Designing a minibinder against a RelE/ParE family toxin

The target is a type II toxin-antitoxin system RelE/ParE family toxin from Trichonephila.

Target sequence: MNQERLFYRVTQEKSVVKSLKKVPKMYSPAIQELMCHLEVDPLNASQKSLSGVHNGYIKRIGDWRIIYIVDPKNRTVNLVKMEQRKNVYK

Starting binder: SIEEVEQQKEDLRELMERNIENYLQILLDFFREFRARLPPPGGPPPDPEERREIREFIRNALRSFRRPQRIYGRAMRQLEERLRELRRQQ

All structures and binding outcomes here are computed predictions, not experimental measurements.

1. What happens when the binder's first helix takes L12M/D29Y? The mutant comes out far behind the starting design, our baseline, in the prediction. Originally, L12 rests against target F7 and D29 against target K25. The mutant has no reliable bound structure, so neither its contacts nor the share of each mutation can be worked out.

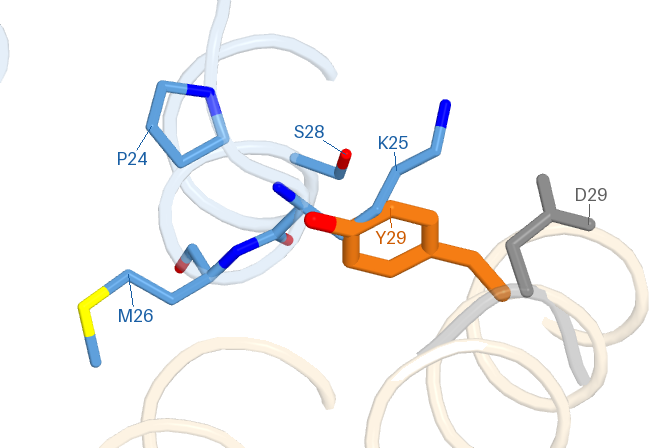
D29Y near target P24, K25, M26 and S28, with the mutant overlaid on the earlier pose, the old side chain gray, the new one orange and the target's residues blue. Here and below, any dashes link polar atoms that lie close in one sampled model; the discussion ignores those that don't recur across predictions.

2. How does N22I, in the same helix, fare? Predicted affinity increases, and N22I joins the baseline. Both side chains lie against target Q32, but binder N19 now hydrogen-bonds to that glutamine and binder I71 reaches target H37. Isoleucine may offer a better nonpolar surface for the stem of Q32 while N19 serves its polar tip.

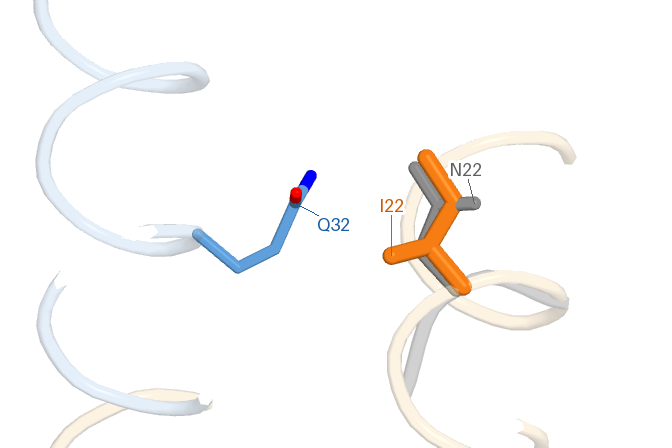
N22I beside target Q32.

3. What about N19Y, one turn earlier in the helix? It is computed to be strongly unfavorable. The asparagine hydrogen-bonds to target Q32 and touches C36, whereas the tyrosine mutant cannot be placed on the target with confidence. The ring is probably too large for a spot that suits a compact amide.

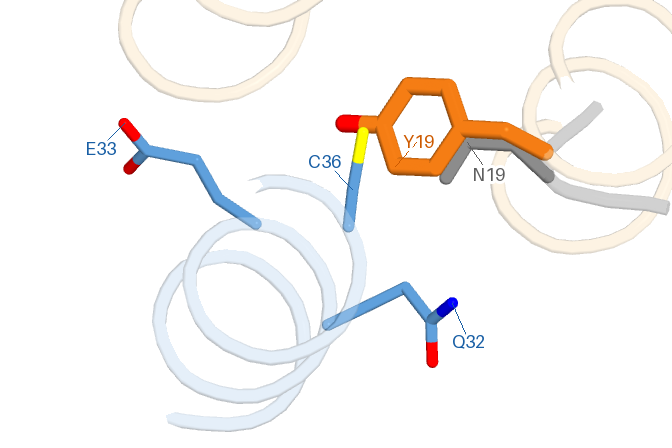
N19Y with target Q32, E33 and C36.

4. How does the binder's second helix respond to A61R/S64V? Predicted affinity decreases sharply, and no dependable pose emerges. In the baseline, both small residues sit against target P29, and S64 also touches and hydrogen-bonds to target E33. Arginine could crowd the proline and valine lacks serine's hydroxyl, so either might be responsible.

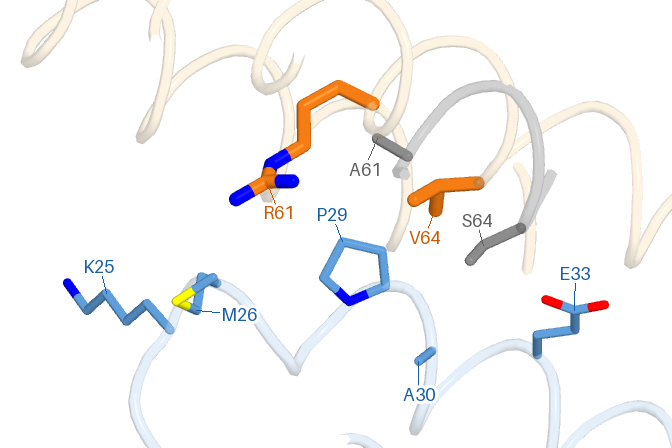
A61R/S64V with target K25, M26, P29, A30 and E33.

5. What does P68I do, further along the second helix? This mutant comes out far ahead in the prediction and becomes the baseline. Isoleucine meets the same target residues as proline, E33 and C36. Elsewhere, binder F30 gains contact with target M26 and binder E33 forms a salt bridge with target K25, while binder R63 loses its bridge to target E33. Proline has no backbone NH for helical hydrogen bonding, so replacing it may steady the helix and seat the whole binder better.

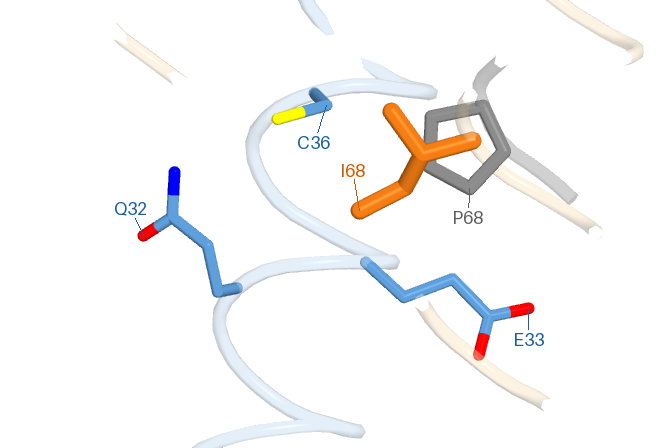
P68I with target Q32, E33 and C36.

6. Where does Q8F/R67N, with a mutation in each helix, leave the binder? Predicted affinity increases, and both mutations are carried forward. F8 keeps glutamine's contact with target L6 but gives up its hydrogen bond to the backbone of target E4. N67 stays against target E33, with a hydrogen bond in place of arginine's salt bridge. Binder S64 also bonds to the backbone of target P29, and I68 reaches target Q32. A closer fit of the second helix may be the benefit, though this mutant cannot divide the credit.

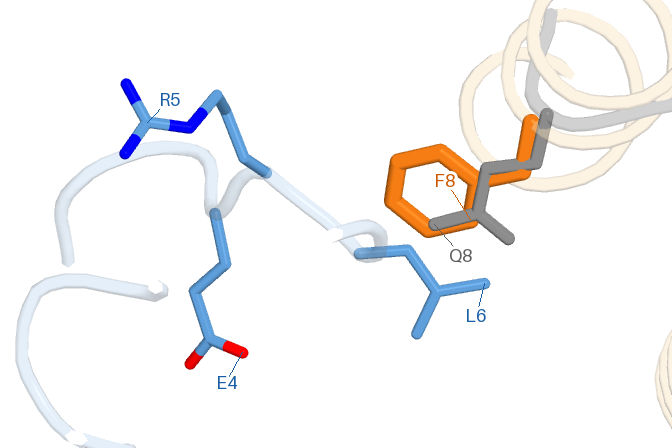
Q8F near target E4, R5 and L6.

7. What follows from N19G/E33I in the binder's first helix? The pair is computed to be highly unfavorable, with no trustworthy bound structure. Glycine removes the side chain that bonds to target Q32 and touches C36, and it tends to loosen helices. Isoleucine removes the charge that pairs with target K25. Either loss could matter.

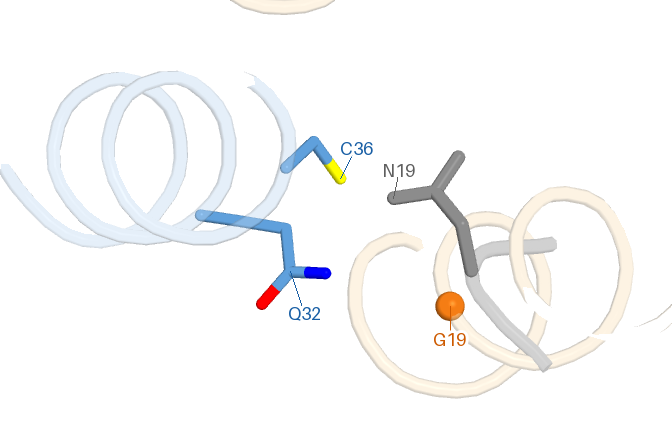
N19G near target Q32 and C36, with the mutant overlaid on the earlier pose.

8. How does a positive charge do late in the second helix, with L79K? The mutant falls behind the baseline in the prediction. Leucine only grazes target L6 and F7, and lysine makes no lasting contact. Binder F8 and Y23 gain contacts, but N19 loses target Q32 and C36, and E56 loses target M26. Such distant changes suggest that leucine helps position the binder's helices.

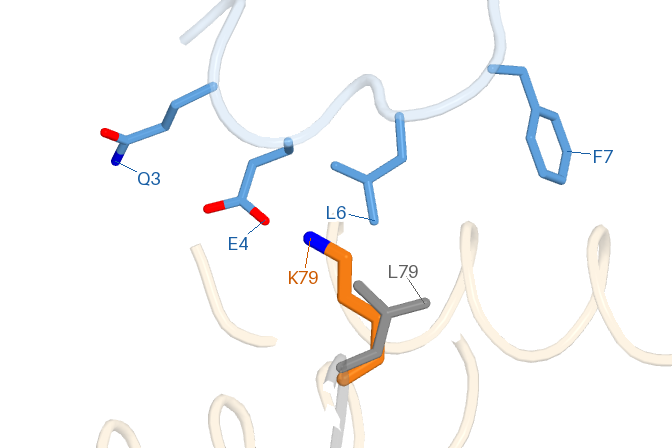
L79K near target Q3, E4, L6 and F7.

9. What is the effect of combining L12H/Y72M? Predicted affinity decreases greatly. H12 still meets target F7, though with a more polar side chain than leucine. M72 keeps target C36 but loses tyrosine's contact with V40, and binder S64 no longer bonds to the backbone of target P29. Poorer hydrophobic packing at either mutated position is a plausible cause.

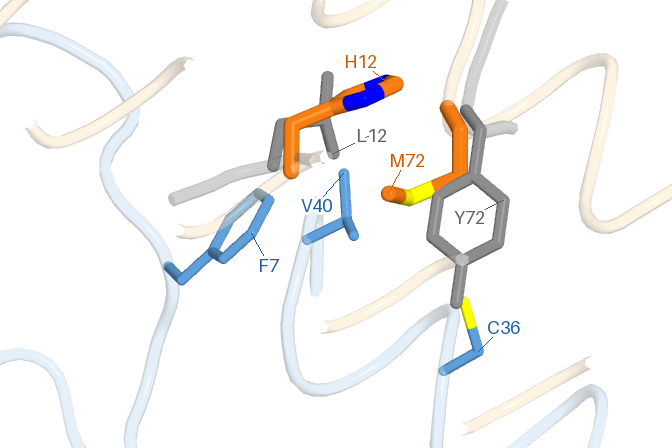
L12H/Y72M with target F7, C36 and V40.

10. What if position 68 becomes acidic, through I68E? The mutation is computed to be unfavorable. Glutamate keeps isoleucine's contacts with target Q32, E33 and C36 and even hydrogen-bonds to the backbone of that E33, although binder N19 slips off target C36. A negative charge in a sheltered spot beside a target glutamate probably costs more than the new bond returns.

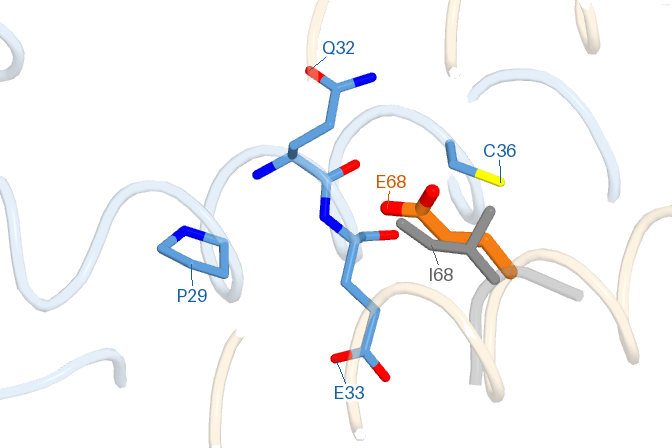
I68E with target P29, Q32, E33 and C36.

11. How does F8N, which exchanges a ring for a small amide, compare? Predicted affinity is essentially unchanged, and the baseline keeps F8. Asparagine touches target L6 just as phenylalanine does, while binder I68 loses contact with target Q32. The ring appears dispensable, which hints, without proving it, that R67N contributes more to the gain in mutant 6.

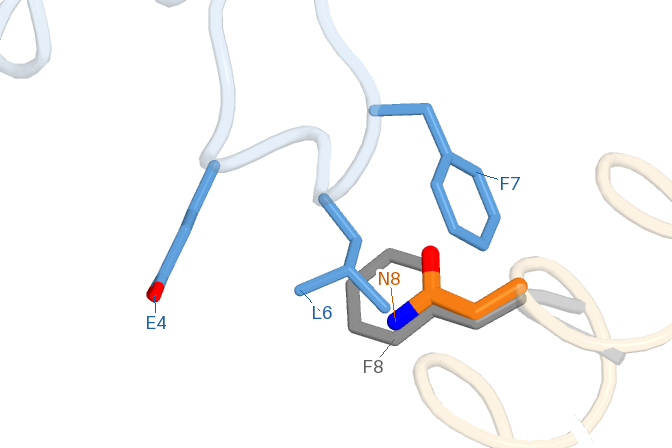
F8N near target E4, L6 and F7.

12. What do the added rings of L12F/I26F bring to the first helix? This mutant comes out well behind in the prediction. F12 touches target V40 as well as F7, and F26 keeps isoleucine's contacts with target S28, P29 and Q32. Binder Y23 gains hydrogen bonds to the target backbone, but N19 loses target C36, S64 its bond to the P29 backbone, and I68 its contact with Q32. One or both rings may be wedging the binder into a poorer fit.

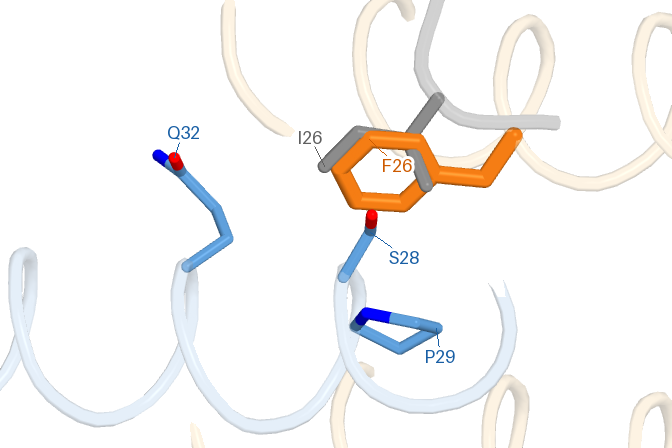
I26F with target S28, P29 and Q32.

13. How does the binder take E4Q/L79A? Predicted affinity drops steeply. Binder position 4 has no persistent target contact before or after, and alanine gives up leucine's faint touch on target L6 and F7. Binder S64 also loses its bond to the backbone of target P29. These contacts hardly explain so large a decrease, and an effect of either mutation on the binder's own structure is possible.

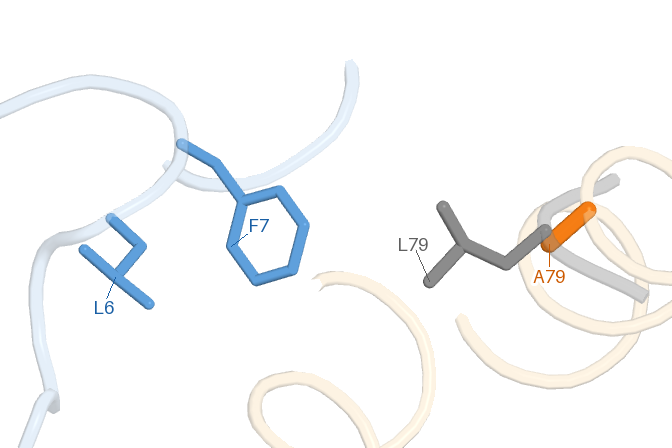
L79A near target L6 and F7.

14. And a larger side chain at that position, with L79Y? It is computed to be unfavorable. Tyrosine brushes target L6 and F7 as lightly as leucine does, while binder N19 loses its hydrogen bond to target Q32. Since lysine and tyrosine each trail in the prediction, leucine's particular size and nonpolar shape may be what counts.

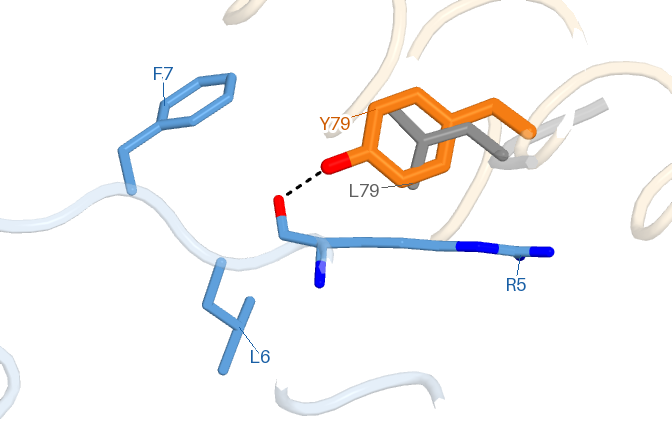
L79Y near target R5, L6 and F7.

15. What comes of N67Y/L79D, both in the second helix? The mutant lands far behind the baseline in the prediction. Y67 lies against target E33 and H37 but lacks asparagine's hydrogen bond to that E33, and D79 has no stable target contact. The salt bridge to target K25 also disappears, along with the contacts of binder N19 on target C36 and I68 on Q32. Replacing L79 is already a predicted liability, so the tyrosine's share is uncertain.

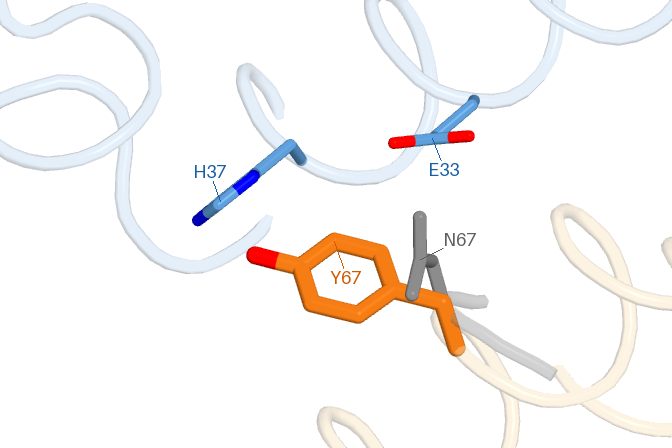
N67Y with target E33 and H37.

16. How much difference does F30Q/N60S make? Predicted affinity stays about level, and neither mutation is kept. F30 lies against target K25 and M26, whereas glutamine only skims K25. Position 60 is barely in reach of target M26 and P29 with either side chain. Binder E56 also lets go of target M26, and I68 of Q32, so these contacts appear to be individually expendable.

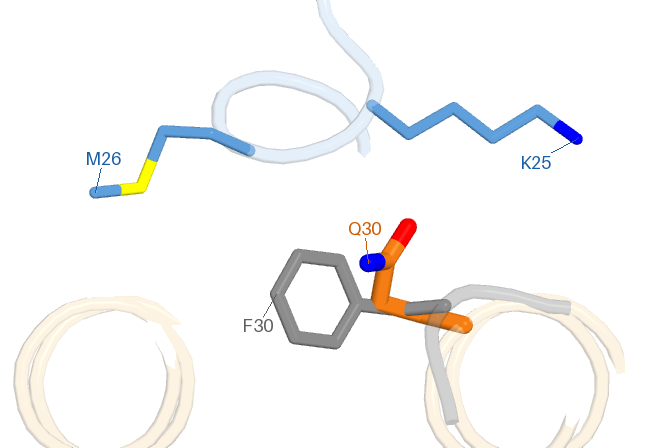
F30Q with target K25 and M26.

17. What does lengthening an acidic side chain by D29E do? The mutation is computed to be roughly neutral, so D29 stays. Glutamate rests against target K25, which aspartate scarcely reaches, but forms no salt bridge. With binder E33 already pairing with that lysine, a closer second acid may have little to add.

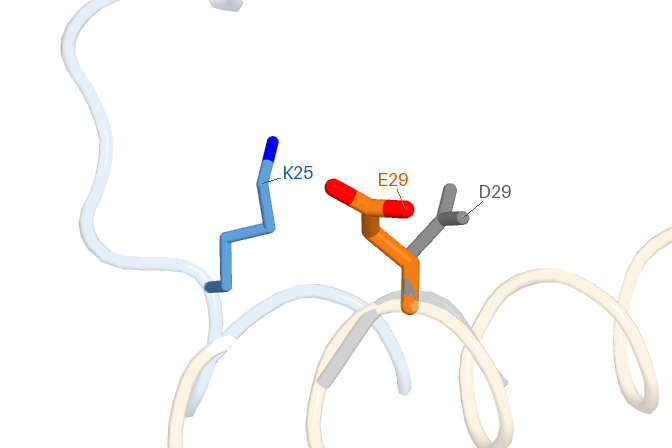
D29E beside target K25.

18. How does a tryptophan in the second helix, E53W, turn out? It comes out about even in the prediction and is not adopted. The ring settles against target M26, which glutamate hardly touches. Tryptophan and methionine are a good chemical match, but this contact at the rim of the site may be too exposed to contribute much.

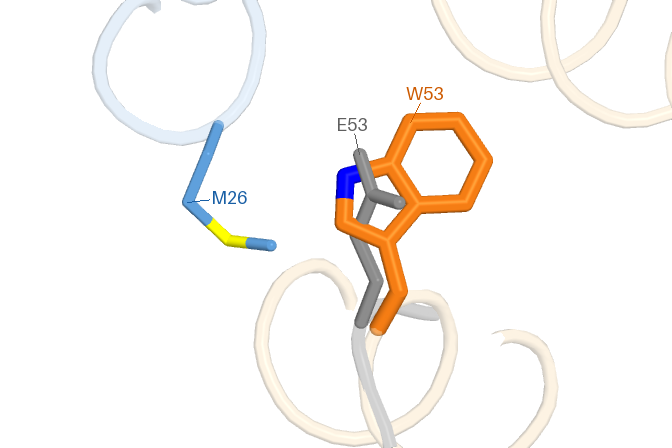
E53W beside target M26.

19. What happens with F8M/I68P? Predicted affinity decreases markedly. M8 still touches target L6, while P68 keeps target E33 and C36 but loses Q32. The salt bridge from binder E33 to target K25 is lost, as is the bond from S64 to the backbone of target P29. Proline is the likelier cause, since position 8 tolerates asparagine and P68I alone gives a large predicted gain.

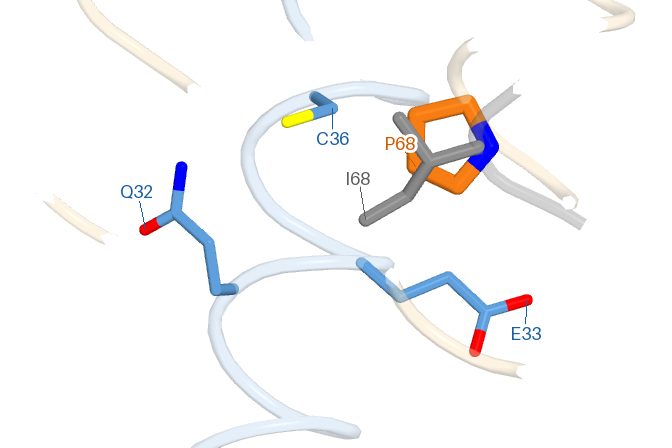
I68P with target Q32, E33 and C36.

The best design overall is mutant 6, which carries Q8F/N22I/R67N/P68I. It comes out far ahead of the starting design in the prediction, and its interface is modelled with confidence.

Final binder: SIEEVEQFKEDLRELMERNIEIYLQILLDFFREFRARLPPPGGPPPDPEERREIREFIRNALRSFRNIQRIYGRAMRQLEERLRELRRQQ

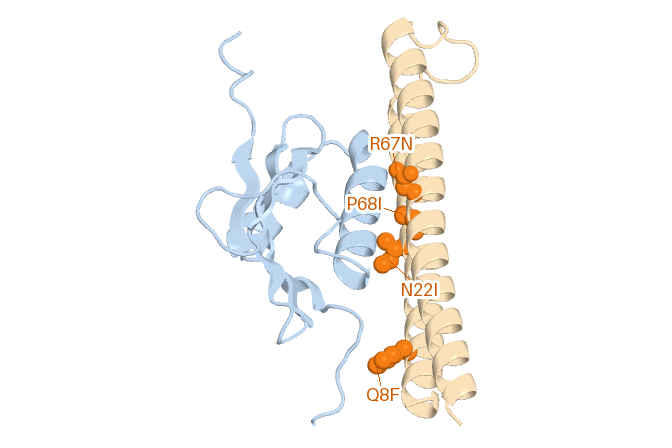
The final complex, with the target pale blue, the binder pale orange and the side chains that differ from the start as orange spheres.

Against this target, the predictions favor two helices that cover the stretch from target K25 to V40 with closely fitting, largely nonpolar side chains. The clearest preferences are isoleucine at binder position 68, against target Q32, E33 and C36, and isoleucine at 22, against target Q32. Binder Y23, I26, F57 and the small A61 surround target P29, I71 and Y72 cover target V40, and D11, L12 and L15 meet target F7, although none of these is tested alone.

Among the polar contacts, the predictions favor compact hydrogen-bonding side chains: binder N19 for target Q32 and, on evidence from paired mutations, S64 and N67 for target E33. The best design also retains salt bridges from binder R18 to target E39 and from binder E33 to target K25. Leucine is preferred at binder position 79 despite its marginal contact, while positions 8, 29, 30, 53 and 60 tolerate some variation with no predicted gain.

The predictions argue against proline or glutamate at binder position 68, tyrosine at 19 and replacing L79. More tentatively, they disfavor changing L12, enlarging residues 26, 61 and 64 around target P29, or shrinking Y72. Throughout, they favor a well-seated pair of helices over simply adding contacts.